# Nanobody mutations against a PTS EIIB domain

Target, a PTS EIIB type-2 domain-containing protein from Bacillota (possibly one domain of it): MAGKLKLLVCCGNGAGTSMMIKLNVEKVTKKMGLGIQEIRHCAVSEGKSAAGQYDIVLCSKNFVSMFADAEKRGTKIVGLKNVMSAKEIEEGLAAAINK

Starting nanobody: QVQLVESGGGPVEAGGSLRLSCAASGRTFDGYIDAWFRQAPGKEREFLSVLGVFGTILSIADSVKGRFTMSRDPAKITVYLQMNGLKPEDTAVYYCAAQRVSFHFDRRSPSDYDDWGQGTQVTVSS

Predicted complex (target, then binder):
């Protein structure tokens, strides 16, 4: 990786809820000082097929199993209990980038 | 230039408690993670705990889990280590350290931390 992360946010349908979660993830990554190439949001069904193109998928905890194929290929899957929690997002991202 | 200053060390009886402080200057919390390490005589520096930008404890060493807790003061650039149930084997110089978060960072390795305090001595009597 060129030192910048590609993130995919998939938390249900692809509409306003995923957009708000994406905006929150953007704020968290900025505060963490992470280099971000892209943050995309989409519906879970679209995310399932696209996930392998991303470094990290953030989704509601209920959807983690849908990304099992991408996880086997190296994509990190962060399941969130509270998708708006900055602390939970930080914890998940930190764990995903830790070697 | 980032500067870290530890305080709050000293002698304490076994079973006692102590709170260490690490005051930072020359930075904000943004883009940094903060950690505590310790070094007992004749040993290498040992990782204790690391705190994220939002005050999340991101990792803690098994040797101190349940006894030590990191926190911070959001109004000051100050990180704390609350130490409870102290034992003689906790005797060491305690250091705070900071690093920029990166894609390949090793949160537990001292060599990945750029900024270090001078250390504060904790001595636990039996």
């Amino acid at each position: 990786m060129a030192g910048k992360l590609k993130l995919l946010v998939c938390c249900g349908n692809g509409a306003g809820t995923s957009m708000m979660i994406k905006l929150n993830v953007e704020k968290v990554t900025k505060k963490m000082g992470l280099g971000i190439q892209e943050i995309r949001h989409c519906a879970v069904s679209e995310g399932k097929s696209a996930a392998g193109q991303y470094d990290i998928v953030l989704c509601s905890k209920n959807f983690v199993s849908m990304f099992a194929d991408a996880e086997k290929r190296g994509t990190k899957i962060v399941g969130l209990k509270n998708v708006m929690s900055a602390k939970e997002i930080e914890e998940g991202l930190a764990a995903a980038i830790n070697k | 230039q980032v500067q870290l200053v530890e305080s709050g060390g000293g002698p304490v009886e076994a079973g006692g408690s102590l709170r260490l402080s690490c005051a930072a200057s020359g930075r904000t919390f943004d883009g940094y993670i903060d950690a505590w390490f310790r070094q007992a005589p004749g040993k290498e520096r040992e990782f204790l705990s690391v705190l994220g930008v939002f005050g999340t404890i991101l990792s803690i060493a098994d040797s101190v889990k349940g006894r030590f807790t990191m926190s911070r003061d959001p109004a000051k650039i100050t990180v704390y280590l609350q130490m409870n149930g102290l034992k003689p084997e906790d005797t060491a110089v305690y250091y705070c350290a900071a690093q920029r978060v990166s894609f390949h960072f090793d949160r537990r390795s001292p060599s990945d931390y750029d900024d270090w305090g001078q250390g504060t001595q904790v001595t636990v009597s039996s």

The site on the target spans two helical stretches, one carrying Val28, Lys31 and Met32, the other running from Ala86 to Ile97. Beside them lie the strand residue Leu5 and loop residues including Gly3, Lys4, Leu34, Asn98 and the terminal Lys99. The nanobody approaches with its binding loops, CDR1, CDR2 and CDR3.

All structures and binding effects described here come from prediction rather than experiment. Numbering is sequential along each chain, not an antibody scheme. Each mutant is built on and compared with the baseline, the best design so far.

## Gly52 to Asn, Arg107 to Phe

Problem: What happens when the binder's Gly52 in CDR2 becomes Asn and its Arg107 in CDR3 becomes Phe?

Solution: The mutant ranks worse. In the baseline, Gly52 only grazes target Glu90, and Arg107 rests against target Asn98. The mutant cannot be placed reliably, so its new contacts are unknown and neither mutation can be singled out.

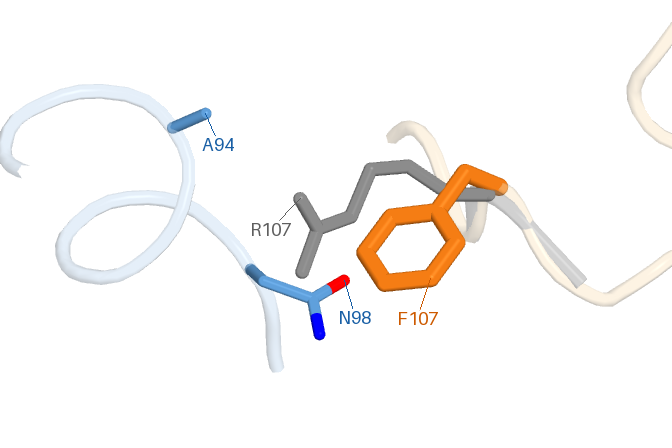
Arg107 to Phe, overlaid on the baseline pose near target Ala94 and Asn98, with the old side chain gray, the new one orange and target residues blue. Dashes in these pictures mark polar contacts in a single prediction; a bond that most other predictions lack is treated as absent in the text.

## Asp30 to Ser, Phe105 to Leu

Problem: How does the binder fare with Asp30 to Ser in CDR1 and Phe105 to Leu in CDR3?

Solution: The calculation disfavors the pair and finds no dependable pose. Asp30 forms a salt bridge with target Lys31, which neutral serine cannot do. Phe105 lies against target Ile97, and leucine offers less surface. Either could be responsible.

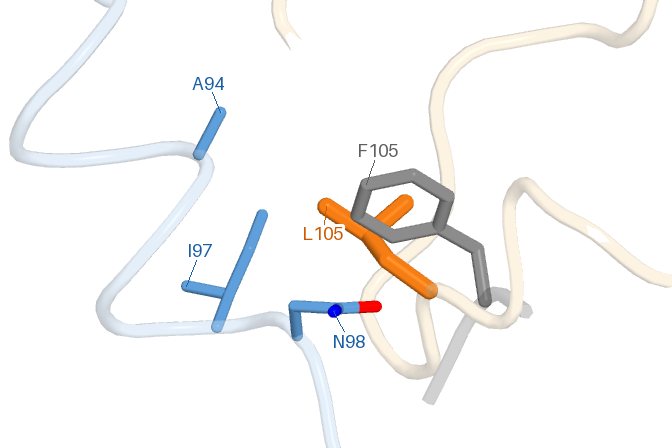
Phe105 to Leu, overlaid on the baseline pose near target Ala94, Ile97 and Asn98.

## His104 to Asp

Problem: Does it matter if His104, in CDR3, becomes Asp?

Solution: The ranking is about the same. His104 makes a backbone hydrogen bond to target Lys99, whereas Asp104 holds no consistent contact, and binder Phe105 also loses Ile97. These contacts appear to count for little in this design. The starting nanobody remains the baseline.

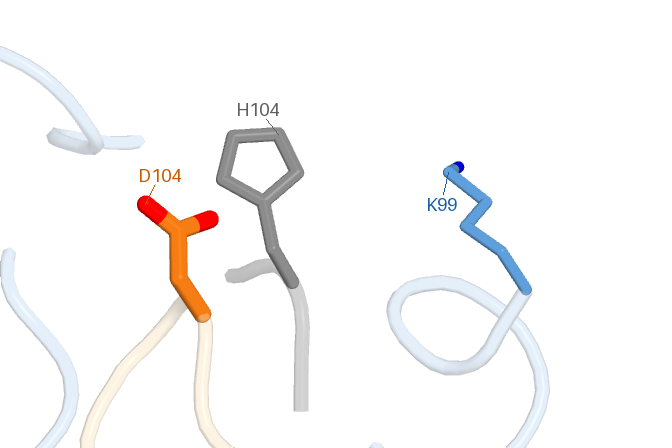
His104 to Asp, shown with target Lys99.

## Phe54 to Ala, Ser102 to Arg

Problem: What follows from Phe54 to Ala in CDR2 together with Ser102 to Arg in CDR3?

Solution: This mutant ranks worse, with an uncertain pose. The Phe54 ring bridges both target helices, touching Val28, Lys31, Ala86 and Glu90, and alanine is too small to do that. Ser102 only brushes target Ile97. Losing the ring is a plausible cause, although the bulky arginine may contribute.

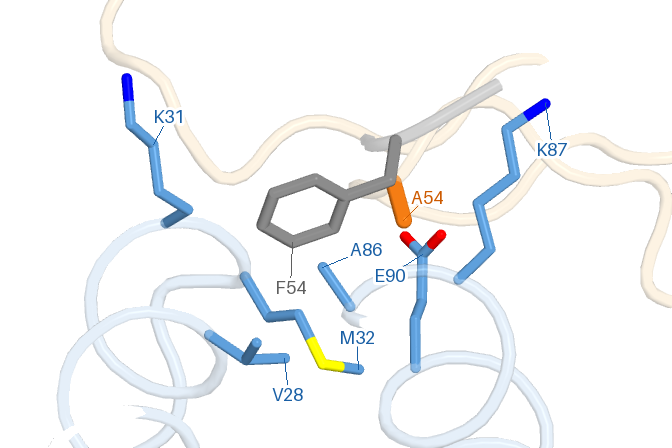
Phe54 to Ala, overlaid on the baseline pose among target Val28, Lys31, Ala86 and Glu90.

## Asp30 to Arg

Problem: What does a charge reversal in CDR1, Asp30 to Arg, do?

Solution: It is disfavored by the calculation. No reliable pose emerges, but the old contact suggests a reason: a positive side chain now replaces the acidic partner of target Lys31, trading a salt bridge for possible repulsion.

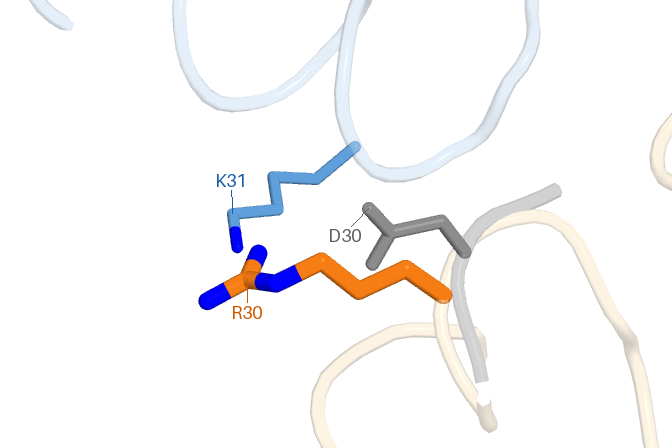
Asp30 to Arg, overlaid on the baseline pose beside target Lys31.

## Thr56 to Ser, Arg107 to Glu

Problem: Where does a mutant with Thr56 to Ser in CDR2 and Arg107 to Glu in CDR3 rank?

Solution: It ranks worse, and its placement is unresolved. Thr56 hydrogen-bonds to target Glu90 and leans on Glu91; serine keeps the hydroxyl but drops the methyl group. Glu107 reverses the charge next to target Asn98. The two effects cannot be separated.

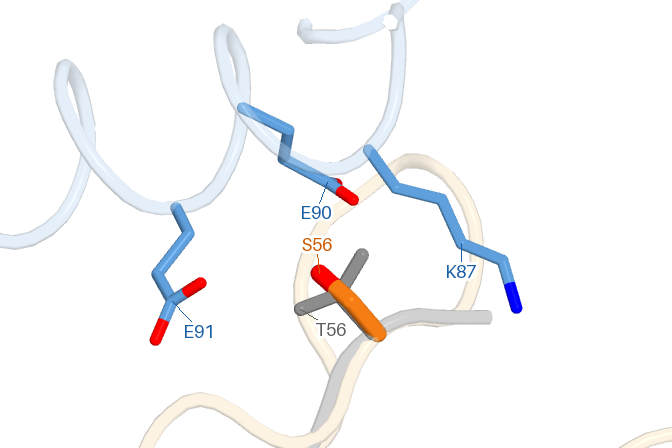
Thr56 to Ser, overlaid on the baseline pose near target Lys87, Glu90 and Glu91.

## Phe103 to Leu

Problem: What is the effect of Phe103 to Leu in CDR3?

Solution: The calculation favors it, and it becomes the baseline. Phe103 touches target Gly3, Lys4, Leu5 and Gly35. Leucine keeps Gly3 and Leu5 and exchanges the others for Met1 and Ile97, while binder Val53 gains Met32. A branched aliphatic side chain seems to fit between Leu5 and Ile97 better than a flat ring.

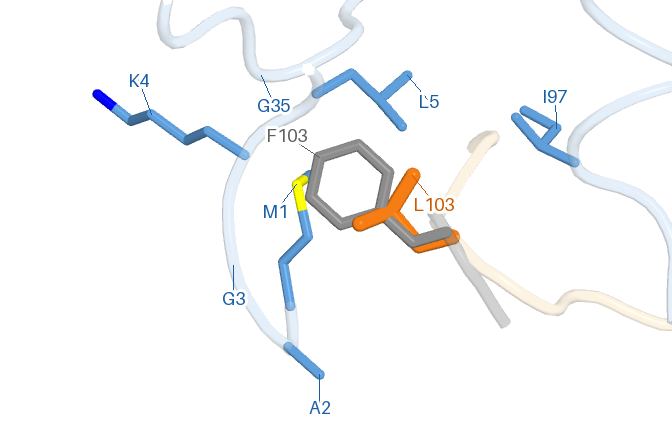
Phe103 to Leu, shown with target Met1, Gly3, Lys4, Leu5, Gly35 and Ile97.

## Gly52 to Tyr, Arg107 to Val

Problem: With Leu103 in place, how do Gly52 to Tyr and Arg107 to Val fare together?

Solution: The mutant ranks far worse. It puts a large ring where glycine skims target Glu90 and shortens the side chain against Asn98. With no trustworthy pose, the contacts do not explain the drop.

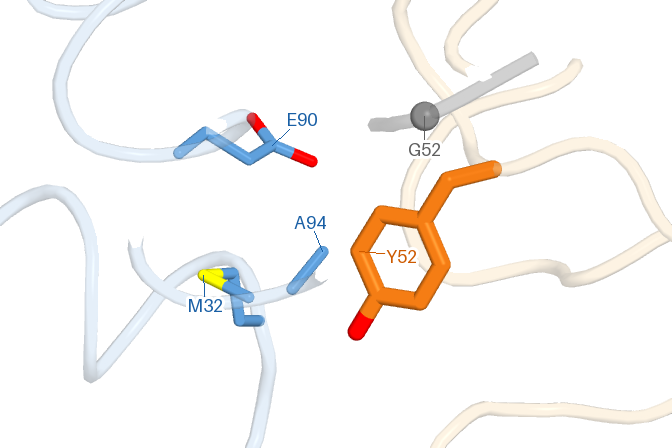
Gly52 to Tyr, shown with target Met32, Glu90 and Ala94.

## Phe54 to Asp

Problem: What happens when Phe54 in CDR2 becomes Asp?

Solution: The calculation strongly disfavors it and settles on no clear pose. Phe54 here nestles among target Val28, Lys31, Ala86, Lys87 and Glu90. Lysines might seem to invite an acid, but their stems are nonpolar, and Glu90 is itself negative. As with the alanine mutant, lost hydrophobic bulk is a likely explanation.

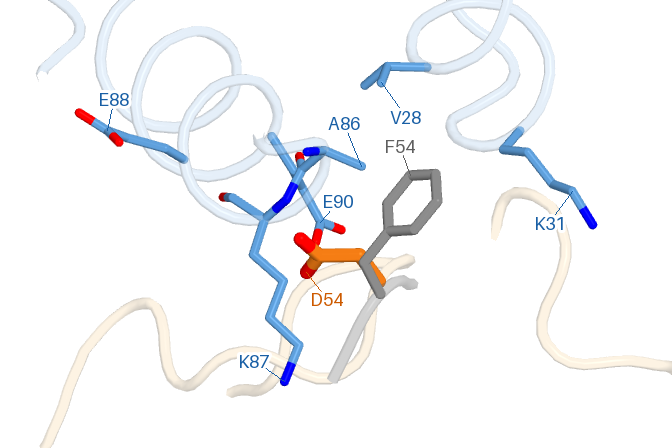
Phe54 to Asp, overlaid on the baseline pose among target Val28, Lys31, Ala86, Lys87 and Glu90.

## Val101 to Ile, Phe105 to Met

Problem: What comes of Val101 to Ile and Phe105 to Met, both in CDR3?

Solution: The mutant ranks far better, and both mutations join the baseline. Val101 hardly reaches target Met32 and Leu34, whereas the longer isoleucine sits against Met32. Met105 keeps the Ile97 contact and adds a backbone-to-backbone hydrogen bond with Lys99. Binder Phe54 loses Lys87 and Thr56 loses Glu91. A closer CDR3 fit may outweigh those losses, though the credit belongs to the pair.

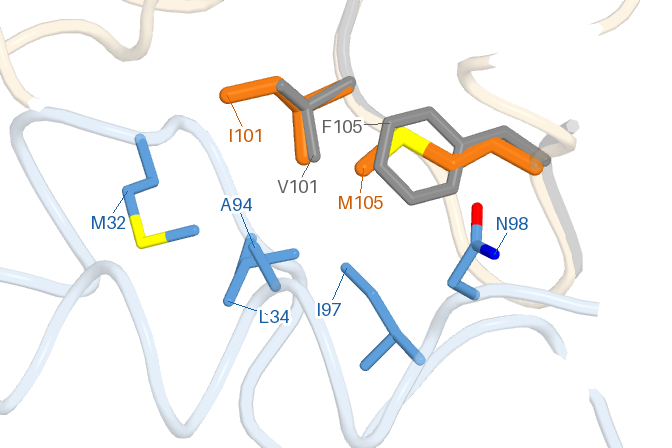
Val101 to Ile and Phe105 to Met, shown with target Met32, Leu34, Ile97 and Asn98.

## Gly52 to Tyr

Problem: On this baseline, what does Gly52 to Tyr do by itself?

Solution: It ranks far worse. Glycine's faint contact with target Glu90 gives way to a mutant with no dependable pose. Tyrosine alone does not suit this background, where Arg107 is still present, and the contacts do not say why.

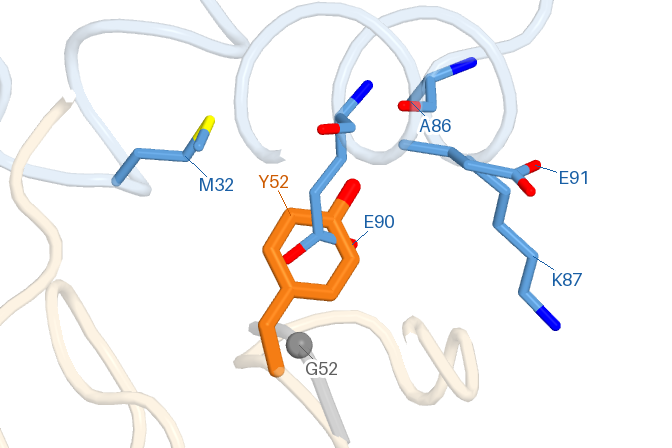
Gly52 to Tyr, overlaid on the baseline pose near target Met32, Glu90 and Glu91.

## Asp30 to Glu, Thr56 to Asn

Problem: How are Asp30 to Glu in CDR1 and Thr56 to Asn in CDR2 received?

Solution: They are strongly disfavored, and the pose is uncertain. Glutamate keeps the charge that pairs with target Lys31, and asparagine could in principle replace threonine's hydrogen bond to Glu90. Both reach farther, however, so one or both contacts may depend on exact geometry.

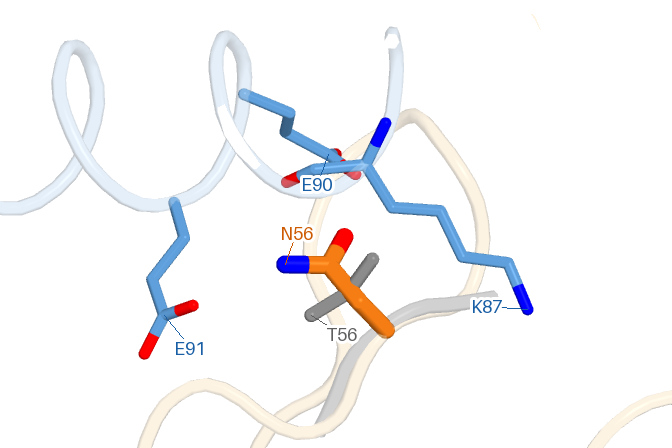
Thr56 to Asn, overlaid on the baseline pose near target Lys87, Glu90 and Glu91.

## Gly31 to Phe

Problem: What if the binder's Gly31, in CDR1, becomes Phe?

Solution: The mutant ranks far worse. Binder Gly31 makes a backbone-to-backbone hydrogen bond with target Lys31. Phenylalanine contacts Met32 instead, while binder Val53 loses Lys31 and Thr56 loses its hydrogen bond to Glu90. The ring appears to buy a hydrophobic contact by displacing both CDR1 and CDR2.

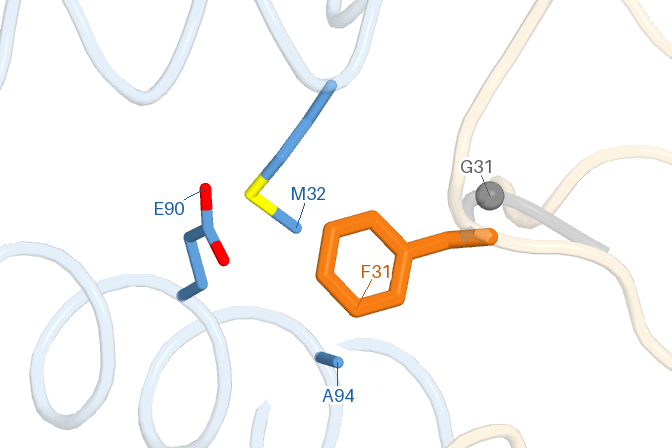
Gly31 to Phe, with the old binder overlaid on the new pose near target Met32, Glu90 and Ala94.

## Gly52 to Tyr, Arg107 to Val

Problem: How do Gly52 to Tyr and Arg107 to Val fare on the baseline carrying Ile101 and Met105?

Solution: Here the pair is favored by the calculation and becomes the baseline. Where glycine only skimmed Glu90, Tyr52 lies against target Met32, Glu90 and Ala94 and hydrogen-bonds to Asn98. Val107 still touches Asn98, but trades arginine's backbone hydrogen bond there for one with the Lys99 backbone. Binder Gly55 and Thr56 gain backbone hydrogen bonds to Glu90 and Phe54 regains Lys87, while Leu58 loses Glu91 and Met105 loses Ile97.

Tyr52 alone ranked far worse on the same background, so Val107 makes the difference, perhaps by leaving room near Asn98. Yet the pair also ranked far worse before Ile101 and Met105 arrived, so the benefit seems to require the altered CDR3 too.

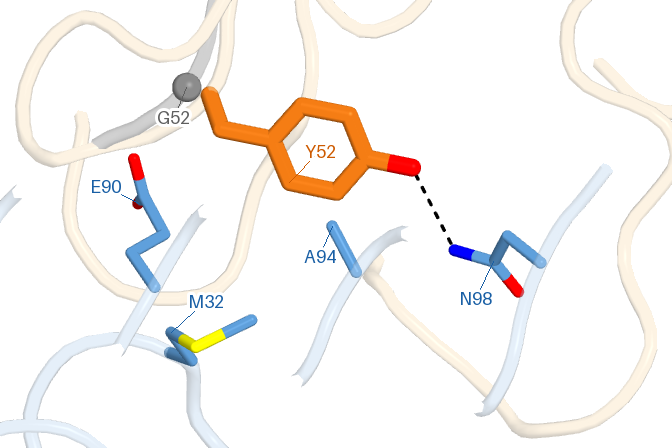
Gly52 to Tyr, shown with target Met32, Glu90, Ala94 and Asn98.

## Thr56 to His, Ile101 to Met

Problem: What results from Thr56 to His in CDR2 with Ile101 to Met in CDR3?

Solution: The mutant ranks far worse and cannot be placed with confidence. Thr56 now hydrogen-bonds to target Glu90 and to the backbone of Lys87 and Glu91, an arrangement a histidine ring is unlikely to copy. Flexible methionine may also fit target Met32 less well than isoleucine. Neither is tested alone.

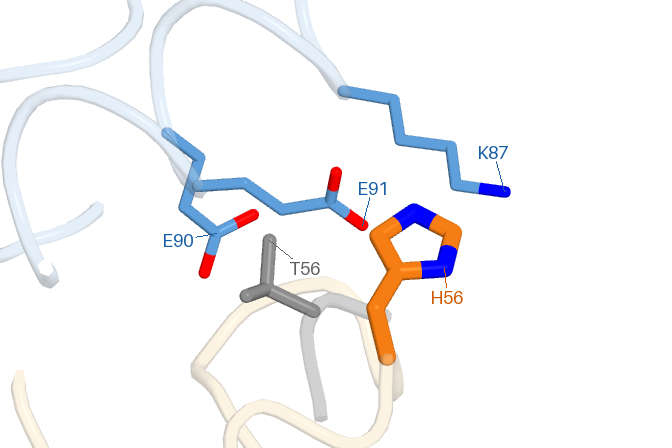
Thr56 to His, shown with target Lys87, Glu90 and Glu91.

## Met105 to Glu, Asp106 to Gln

Problem: What happens with the neighboring CDR3 mutations Met105 to Glu and Asp106 to Gln?

Solution: The calculation strongly disfavors them. Glu105 keeps the backbone hydrogen bond with target Lys99 but lacks methionine's contact with Asn98. Asp106 rests on Lys99, which Gln106 scarcely reaches. Binder His104 gains Lys99, but Val107 loses its bond there and Val53 loses Lys31. Together, the mutations seem to loosen the hold on the target's tail.

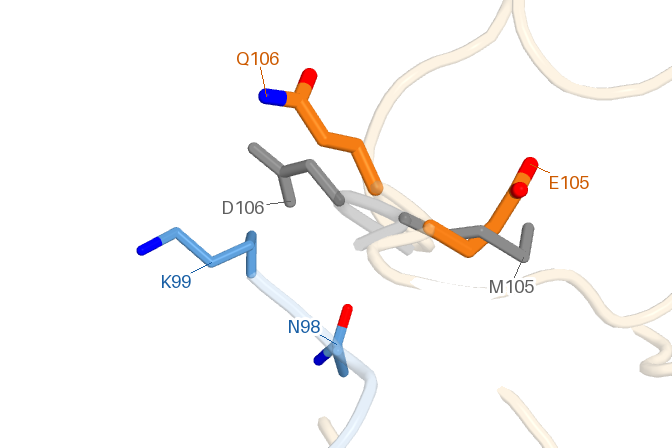
Met105 to Glu and Asp106 to Gln, shown with target Asn98 and Lys99.

## The resulting design

The best design carries Gly52 to Tyr, Val101 to Ile, Phe103 to Leu, Phe105 to Met and Arg107 to Val. It ranks far better than the start, and its interface is predicted with confidence.

Its sequence: QVQLVESGGGPVEAGGSLRLSCAASGRTFDGYIDAWFRQAPGKEREFLSVLYVFGTILSIADSVKGRFTMSRDPAKITVYLQMNGLKPEDTAVYYCAAQRISLHMDVRSPSDYDDWGQGTQVTVSS

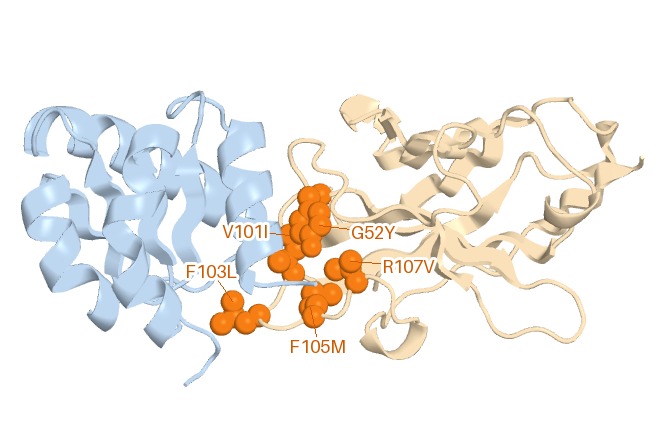
The final complex, with the target pale blue, the binder pale orange and the side chains that differ from the start as orange spheres.

## What this target wants from a binder

At target Lys31, the predictions favor a short acid, binder Asp30, beside Gly31, whose backbone can approach closely. Between the helices they favor the hydrophobic ring of Phe54. Target Glu90 gathers hydrogen bonds from binder residues 53 to 56, and every mutant replacing the compact Thr56 ranks worse, although each carries a second mutation.

In CDR3, the calculation prefers nonpolar side chains without rings: Leu103 against target Leu5 and Ile97, and the pair of Ile101 against Met32 and Met105 against Asn98. Backbone hydrogen bonds and Asp106 hold Lys99, while position 104 tolerates aspartate in the starting design. Tyr52 links Met32 to the other helix, but is favored only alongside Val107 and the altered CDR3.

The predictions argue against a positive charge at binder position 30, a bulky ring at 31, an acid at 54, and the combination of Glu105 with Gln106.